Client: The target is a polysaccharide lyase 14 domain-containing protein from Agaricomycetes.

Target sequence: MSDLDSFNITYFPSGQGNLHIVSTLAMTSSDSVSVPGDDSILELFYPANSINPGNSPQGGAEFYAQPLDFSNASKVTLEYSVFFPEDFNWVKAGKLPGIYGGHTGCSGGTDADDCFSTRLMWREGGMGELYLYAPRDQQAKSLCETPPQSICDSSYGLSIGRGSFNFTKGNWTHVRQTVTLNTPGKPDGSFLLEVNGEPVIRSAEVFYRSMPNPSSGKKEHVISTFFGGHEQDYATPKDQYTWFKGFNLTIDA

Starting binder sequence: SVSINIYIAQPEPGVLRLRVVIVGPPDDLDRFRAAYEARDRAAADGLDPQPQVITTDLDPATNTLVVDIYFFENAADARAYRPKLARERAQ

The two are predicted to dock like this:
């Protein structure tokens, strides 16, 4: 009996009406790194007063891209470019795509006991950070000392390296994140974020997993983007858009 | 290592194509192709609730596997697309 669960790409898990494919951005053609052949730019819509793709009105989208079983991976690199228009309102925060490993439920205030996610966030004024879900109690103290500011006492994910870079408006920003998985049970993993080719966040001694292969969790969740978190003051006051291109995932065993 | 590029396109209204370009060792590519082909058979047999059609193209000269995953709003559209895609790829 084949294991159909070994590869789960869910086309529109939530927020599907907010995700569109466009061929160009008229405002950015001179700065864009083109993917050949009219390769698509992913347009994300955030209606006024929206917070996330799970609430009404739905804003943003969440999309799983698990092309392969990564159970023996030791290092995973995710890249993409993101564009914020000149009139973008950052509000308080928003989430951007990252890497997701292990079983489902590693988000939204649930315990991250054998799963992780490494989304990026924008914060007020476009400050950037790593937004890490990972086993909280097993992290080395050094993780939460990552400069310039890290916040690890919230009820949600860990904010690592807030303000180490800023997203800009009117230009494509290329991000490249590298997760080096820990030896199961030891906080010897790492995280590296590069923005436009420059290292901006380095965290050593990251604990991502307690077991070598969290066998029940075979999902890689690489695209999740929406405004805010869970509170109304995070809602966008107007219709807004972001654009993405150039998704690449590299996996080393 | 395995390198995966993901491209998203909309060949027609209501059809989304996820193009997954995989470069890696031949044994890994053979395993991945087999897994995708099994997923396509399950979808064609109505065993997968996601309406989809999957094609694979392995180029051993470049160690590259291209997987196109087409998603549809309903199963009828997926069934209708399958022979159209087969004709286009035969040309």
């Amino acid at each position: 009996m084949s294991d159909l669960d070994s590869f789960n790409i869910t086309y529109f898990p939530s927020g599907q009406g907010n995700l569109h494919i466009v061929s160009t951005l008229a405002m950015t053609s001179s700065d864009s790194v083109s993917v050949p052949g009219d390769d698509s730019i992913l347009e994300l819509f955030y209606p006024a007063n929206s917070i996330n793709p799970g609430n009404s009105p739905q804003g943003g989208a969440e999309f799983y891209a698990q092309p392969l079983d990564f159970s023996n991976a030791s290092k995973v690199t995710l890249e993409y470019s993101v564009f914020f228009p000149e009139d973008f309102n950052w509000v308080k925060a928003g989430k951007l795509p990252g890497i997701y490993g292990g079983h489902t439920g590693c988000s939204g205030g649930t315990d991250a006991d054998d799963c992780f996610s490494t989304r990026l966030m924008w914060r007020e004024g476009g400050m950037g950070e790593l937004y890490l879900y990972a086993p909280r109690d097993q992290q080395a103290k050094s993780l939460c000392e990552t400069p310039p500011q890290s916040i690890c006492d919230s009820s949600y994910g860990l904010s690592i390296g807030r303000g180490s870079f800023n997203f800009t408006k009117g230009n494509w920003t290329h991000v490249r994140q590298t997760v080096t998985l820990n030896t199961p049970g030891k906080p010897d993993g790492s995280f590296l974020l590069e923005v436009n080719g420059e290292p901006v966040i380095r965290s050593a001694e990251v604990f991502y997993r307690s077991m070598p292969n969290p066998s029940s969790g075979k999902k890689e969740h690489v695209i999740s983007t929406f405004f805010g978190g869970h509170e109304q003051d995070y809602a966008t006051p107007k219709d807004q858009y972001t654009w993405f291109k150039g998704f690449n995932l590299t996996i080393d065993a | 290592s395995v390198s995966i590029n993901i491209y998203i396109a909309q060949p027609e209204p209501g059809v989304l194509r996820l193009r997954v370009v995989i470069v890696g060792p031949p044994d890994d590519l053979d395993r991945f192709r087999a897994a995708y082909e099994a997923r396509d058979r399950a979808a064609a047999d109505g065993l997968d609730p996601q309406p989809q059609v999957i094609t694979t193209d392995l180029d051993p000269a470049t160690n590259t596997l291209v997987v196109d995953i087409y998603f549809f709003e309903n199963a009828a559209d997926a069934r209708a697309y399958r022979p159209k895609l087969a004709r286009e790829r035969a040309q």

Consultant: Every structure here, and every verdict on whether an edit strengthens, weakens or preserves binding, is computed rather than measured.

Client: What happens with S3D+L16H?

Consultant: The binder's Ser3, on its first strand, only grazes target Asn248, Leu249 and Thr250, while its Leu16, on the second strand, rests against target Phe12 and Ile21. Predicted binding is about unchanged, so the starting design remains the current lead. Asp3 hydrogen-bonds to target Asn248 and Thr250, but His16 holds no lasting contact. A polar gain may offset a hydrophobic loss, though this variant cannot separate them.

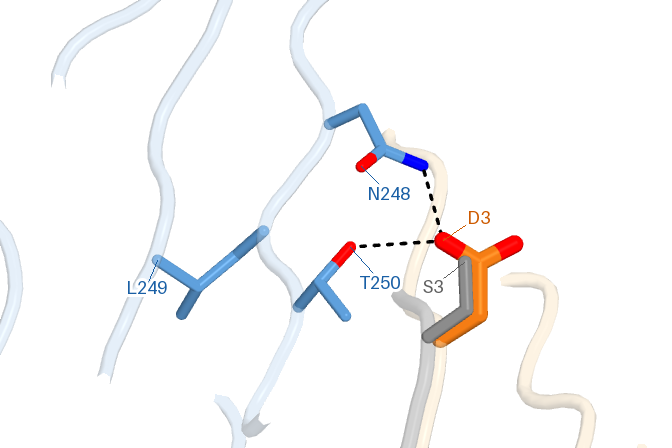
S3D is shown with the old side chain in gray, the new one in orange, and target Asn248, Leu249 and Thr250 in blue. Dashes in these pictures mark polar contacts in a single prediction; a bond that most other predictions lack is treated as absent in the text.

Client: How about Y36W?

Consultant: Tyr36, on the binder's first helix, lies against target Pro67 and hydrogen-bonds to its backbone. Predicted affinity holds level, and the edit is set aside. Tryptophan keeps both interactions and also reaches target Ile9, a contact that apparently adds little.

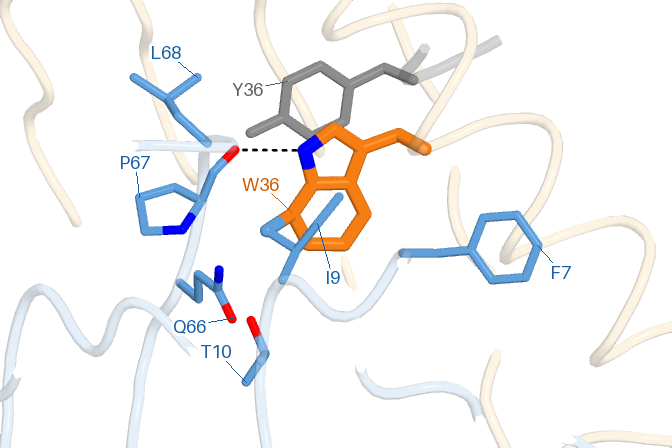
Y36W is shown with target Ile9, Pro67 and nearby residues.

Client: What does I8F do?

Consultant: Ile8, on the binder's first strand, touches target Ile21 and Leu42, with a backbone hydrogen bond to target Ser40. The result is a predicted gain, and this variant becomes the current lead. Phe8 retains those contacts and extends to target Phe63 and Phe247, while binder Ser3 picks up a hydrogen bond to target Asn248. The larger aromatic ring probably fills this hydrophobic pocket more completely.

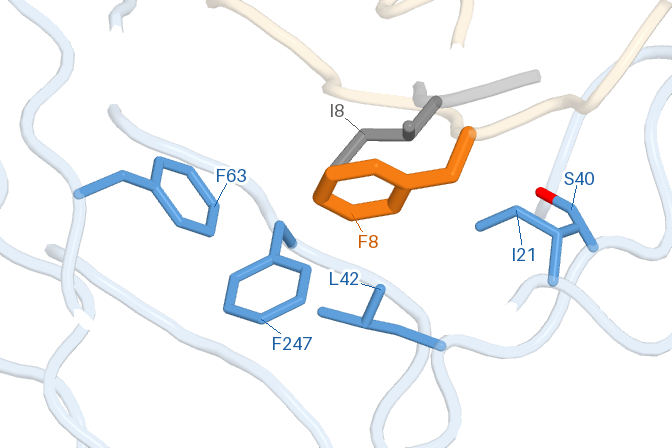
I8F is shown with target Ile21, Ser40, Leu42, Phe63 and Phe247.

Client: And D30A?

Consultant: Asp30 sits on the binder's first helix without any persistent target contact. Predicted binding is essentially the same, and the current lead stands. Alanine makes no contact either, which likely explains why removing the charge matters so little. Binder Tyr7 loses touch with target Asp38, at no evident cost.

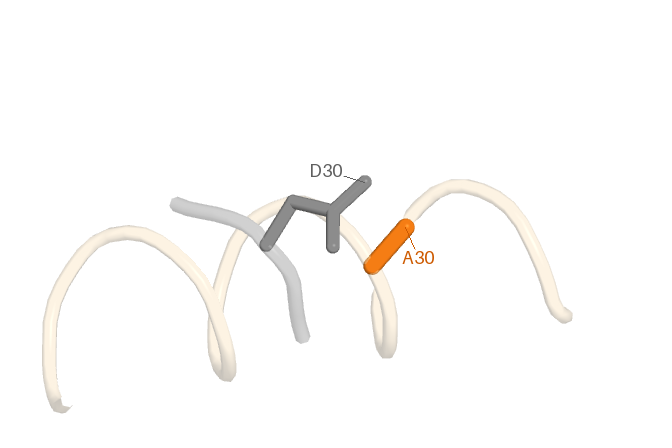
D30A is shown, with no target residue close enough to draw.

Client: What about R31A, next door?

Consultant: Binder Arg31 just brushes target Asp69. By the model, this variant is about as likely to bind as the current lead, and it is not kept. Ala31 has no steady partner, and binder Leu16 shifts from target Ile21 to Pro13. The opposite charges of the arginine and aspartate seem too loosely associated to contribute much.

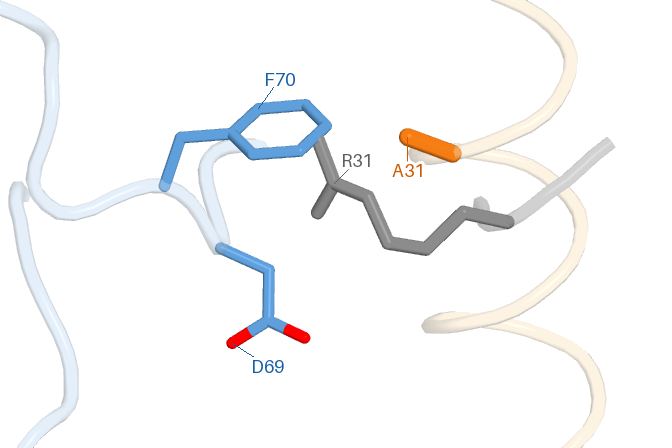
R31A is shown with target Asp69 and Phe70.

Client: How does S3N fare?

Consultant: In the current lead, binder Ser3 hydrogen-bonds to target Asn248. Predicted affinity rises, and S3N is carried forward alongside I8F. Asn3 bonds to both Asn248 and Thr250 of the target, although binder Asn5 no longer nestles against Asn248 and binder Phe8 loses its backbone bond to target Ser40. The longer side chain plausibly bridges these polar neighbors on the target strand. Aspartate makes the same bonds, so its level result may reflect its charge or the accompanying L16H.

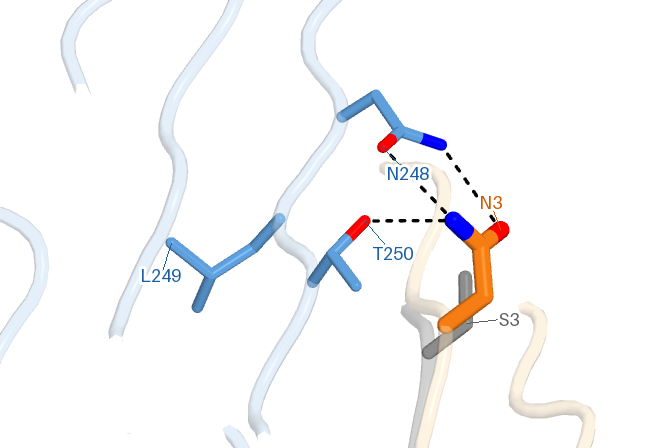
S3N is shown with target Asn248, Leu249 and Thr250.

Client: What comes of L16I+F71L?

Consultant: Binder Leu16 contacts target Ile21, and Phe71, on the binder's fourth strand, skims target Tyr11. There is no clear predicted change, so neither edit stays. Ile16 keeps target Ile21 and adds Gln16, while Leu71 meets target Pro13. Both positions remain hydrophobic, and the contacts they trade are probably of similar worth.

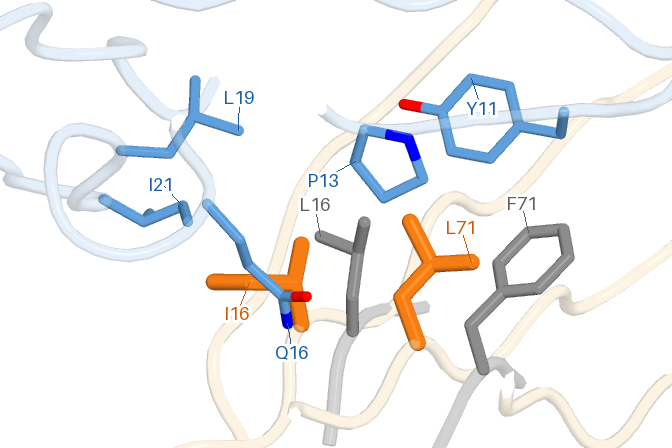
L16I+F71L is shown with target Tyr11, Pro13, Gln16, Leu19 and Ile21.

Client: And F8M+F71L?

Consultant: Binder Phe8 sits among target Ile21, Leu42, Phe63 and Phe247, and binder Phe71 hardly reaches target Tyr11. Predicted binding is weaker, and the current lead is retained. Met8 keeps the rest of the pocket but misses Phe63. Leu71 lies against target Thr10 and Phe12, and binder Glu73 also meets Phe12. Replacing a rigid ring with a flexible chain is the likelier cause, since F71L appears tolerated in the previous variant, but neither edit is isolated.

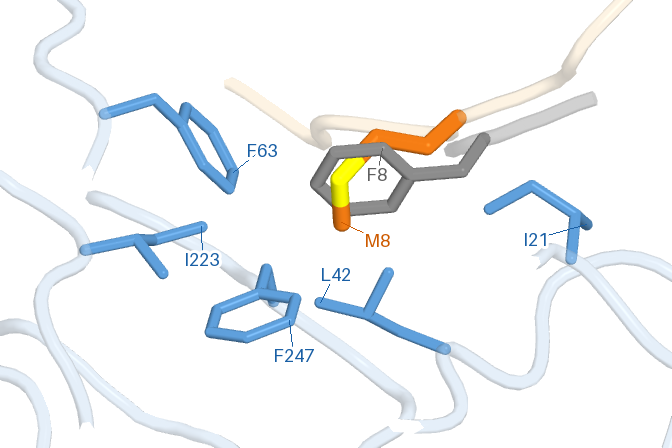
F8M is shown with target Ile21, Leu42, Phe63, Ile223 and Phe247.

Client: What is the effect of I4V?

Consultant: Ile4, on the binder's first strand, tucks against target Leu68, Phe70 and Leu249, and its backbone hydrogen-bonds to target Asn248 and Leu249. This is a predicted loss, so isoleucine stays. Val4 preserves the backbone bonds and touches target Pro67, Leu68 and Leu249, but no longer Phe70. Being one carbon shorter, it probably underfills this hydrophobic site.

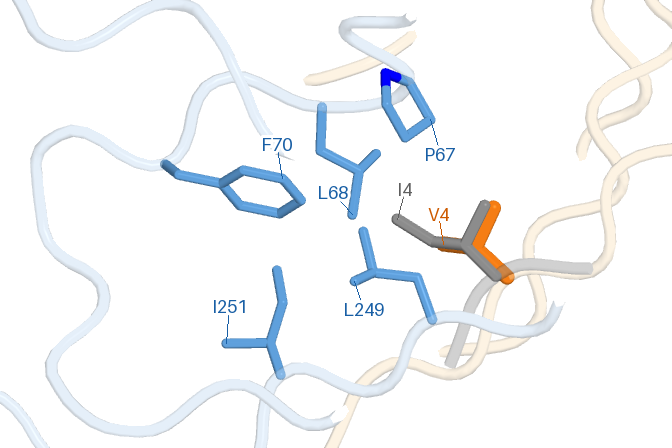
I4V is shown with target Pro67, Leu68, Phe70, Leu249 and Ile251.

Client: Where does R41A+D48L land?

Consultant: Neither Arg41, on the binder's first helix, nor Asp48, in a binder loop, has a stable target contact. Predicted binding is about unchanged, and the pair is left behind. Ala41 and Leu48 do not engage the target either, which presumably explains the flat result.

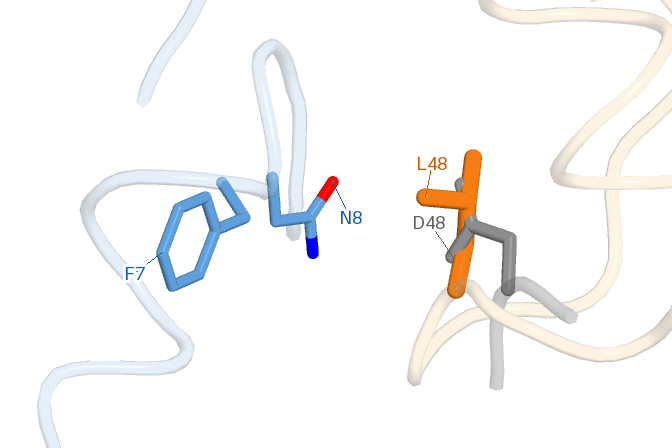
D48L is shown with target Phe7 and Asn8.

Client: What about I22A+F71H?

Consultant: Ile22, on the binder's second strand, leans on target Leu68, and binder Phe71 has its faint contact with target Tyr11. Predicted affinity stays roughly where it is, and the current lead holds. Ala22 loses its contact, His71 meets target Thr10, and binder Tyr36 gains target Ile9. Either Ile22 contributes little or the new contacts compensate.

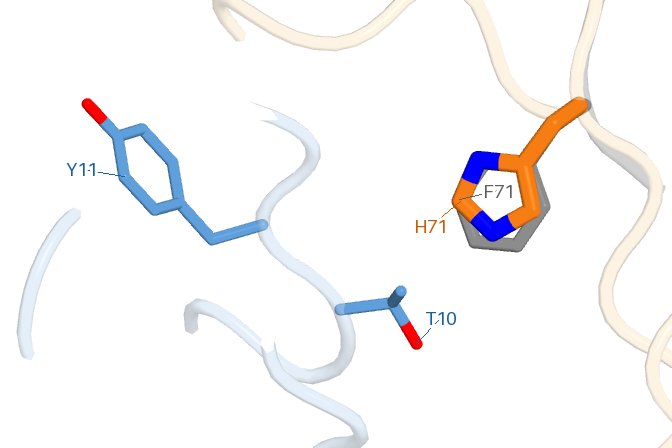
F71H is shown with target Thr10 and Tyr11.

Client: How does I4R+F32V turn out?

Consultant: Binder Ile4 occupies the site formed by target Leu68, Phe70 and Leu249, and Phe32, on the binder's first helix, also covers Leu68. Predicted affinity falls sharply, and both edits are dropped. Arg4 keeps the backbone bonds and Leu68 but gives up the packing against Phe70 and Leu249. Val32 loses contact, while binder Val20 gains target Pro67. Putting a charge in a hydrophobic site is probably costly, though losing the Phe32 ring may share the blame.

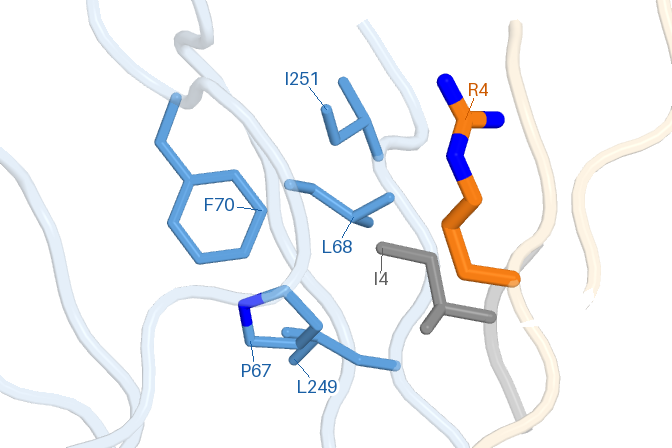
I4R is shown with target Pro67, Leu68, Phe70, Leu249 and Ile251.

Client: And F8I+R39W?

Consultant: Binder Phe8 contacts target Ile21, Leu42, Phe63 and Phe247, while Arg39, on the binder's first helix, lies along target Ile9. Predicted binding is reduced, so the current lead continues. Ile8 reaches only Ile21 and Leu42, and Trp39 touches target Ile9 and Thr10. Since I8F alone gives a predicted gain, reversing it likely explains the loss. The tryptophan's own effect is unresolved.

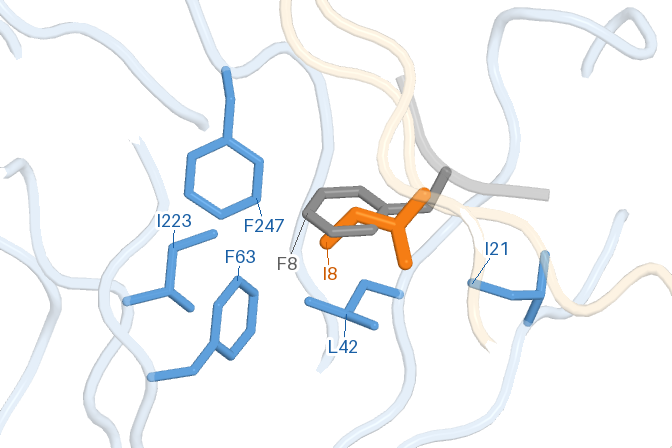
F8I is shown with target Ile21, Leu42, Phe63, Ile223 and Phe247.

Client: What happens with L18I+D48L?

Consultant: Leu18, on the binder's second strand, has no lasting target contact, nor does binder Asp48. Predicted binding is improved, and both edits join the current lead. Ile18 settles against target Thr10, Leu48 grazes target Leu4, and binder Phe8 regains its backbone bond to target Ser40. Isoleucine branches close to the backbone, which suits strands and may help here. The level result for R41A+D48L also points toward L18I, without isolating it.

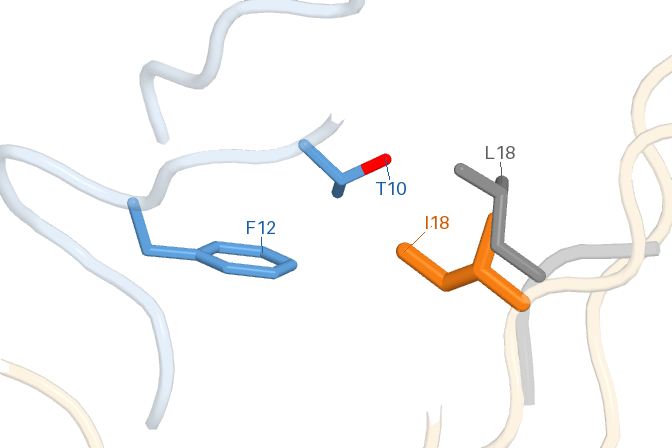
L18I is shown with target Thr10 and Phe12.

Client: How about V20F+Y36D?

Consultant: Val20, on the binder's second strand, scarcely reaches target Pro67, and binder Tyr36 now rests on target Ile9. Predicted binding is stronger, making this the current lead. Phe20 covers target Ala65 and Pro67, while Asp36 only brushes Pro67. Binder Ile6 gains target Phe247, binder Leu48 gains target Phe7 and Ile9, and binder Ile4 loses Pro67. The new ring may fill space that valine leaves open, perhaps helped by the smaller residue at 36, but the credit belongs to the pair.

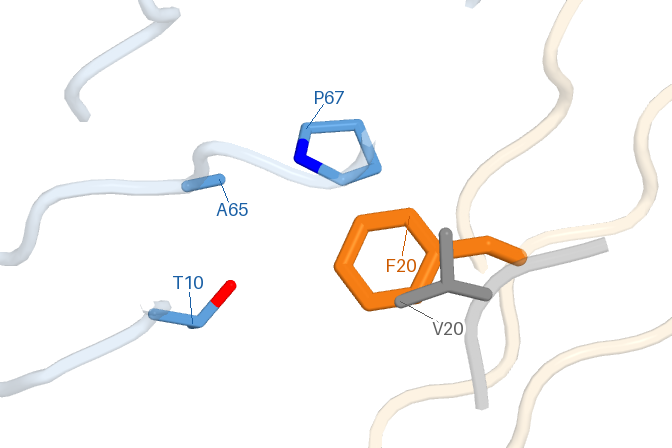
V20F is shown with target Thr10, Ala65 and Pro67.

Client: Which design is best overall?

Consultant: The one carrying S3N+I8F+L18I+V20F+Y36D+D48L. Its predicted binding is far stronger than the starting design's, and its interface is modelled with confidence.

Final sequence: SVNINIYFAQPEPGVLRIRFVIVGPPDDLDRFRAADEARDRAAADGLLPQPQVITTDLDPATNTLVVDIYFFENAADARAYRPKLARERAQ

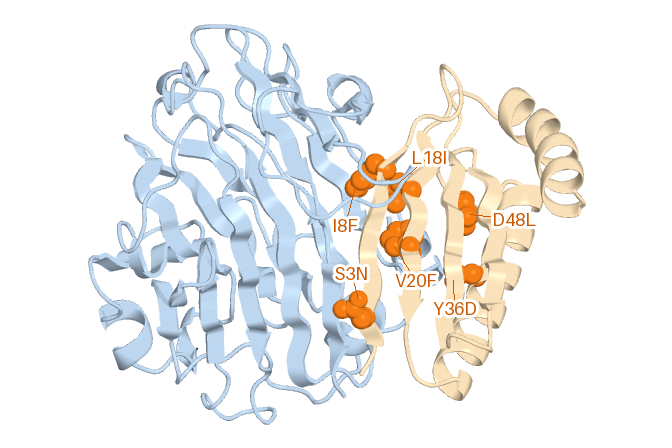
The final complex is shown with the target in pale blue, the binder in pale orange, and side chains that differ from the start as orange spheres.

Client: So what does this target want from a binder?

Consultant: The predictions favor a first strand that pairs, backbone to backbone, through binder Val2, Ile4 and Ile6 with target Ile251, Leu249 and Phe247. On that strand, they favor isoleucine at 4 for target Leu68, Phe70 and Leu249, phenylalanine at 8 for target Ile21, Leu42, Phe63 and Phe247, and asparagine at 3 to hydrogen-bond with target Asn248 and Thr250.

Around this core, they favor added hydrophobic cover, though the evidence comes from paired edits. In the final design, binder Phe20 lies over target Ala65 and Pro67, binder Ile18 against target Phe12, and binder Leu48 against target Phe7 and Ile9. Binder positions 30, 31, 36, 41 and 71 appear tolerant of the edits tried. The predictions argue against shortening the side chain at 4, probably against charging it, and against swapping the ring at 8 for a smaller or more flexible chain.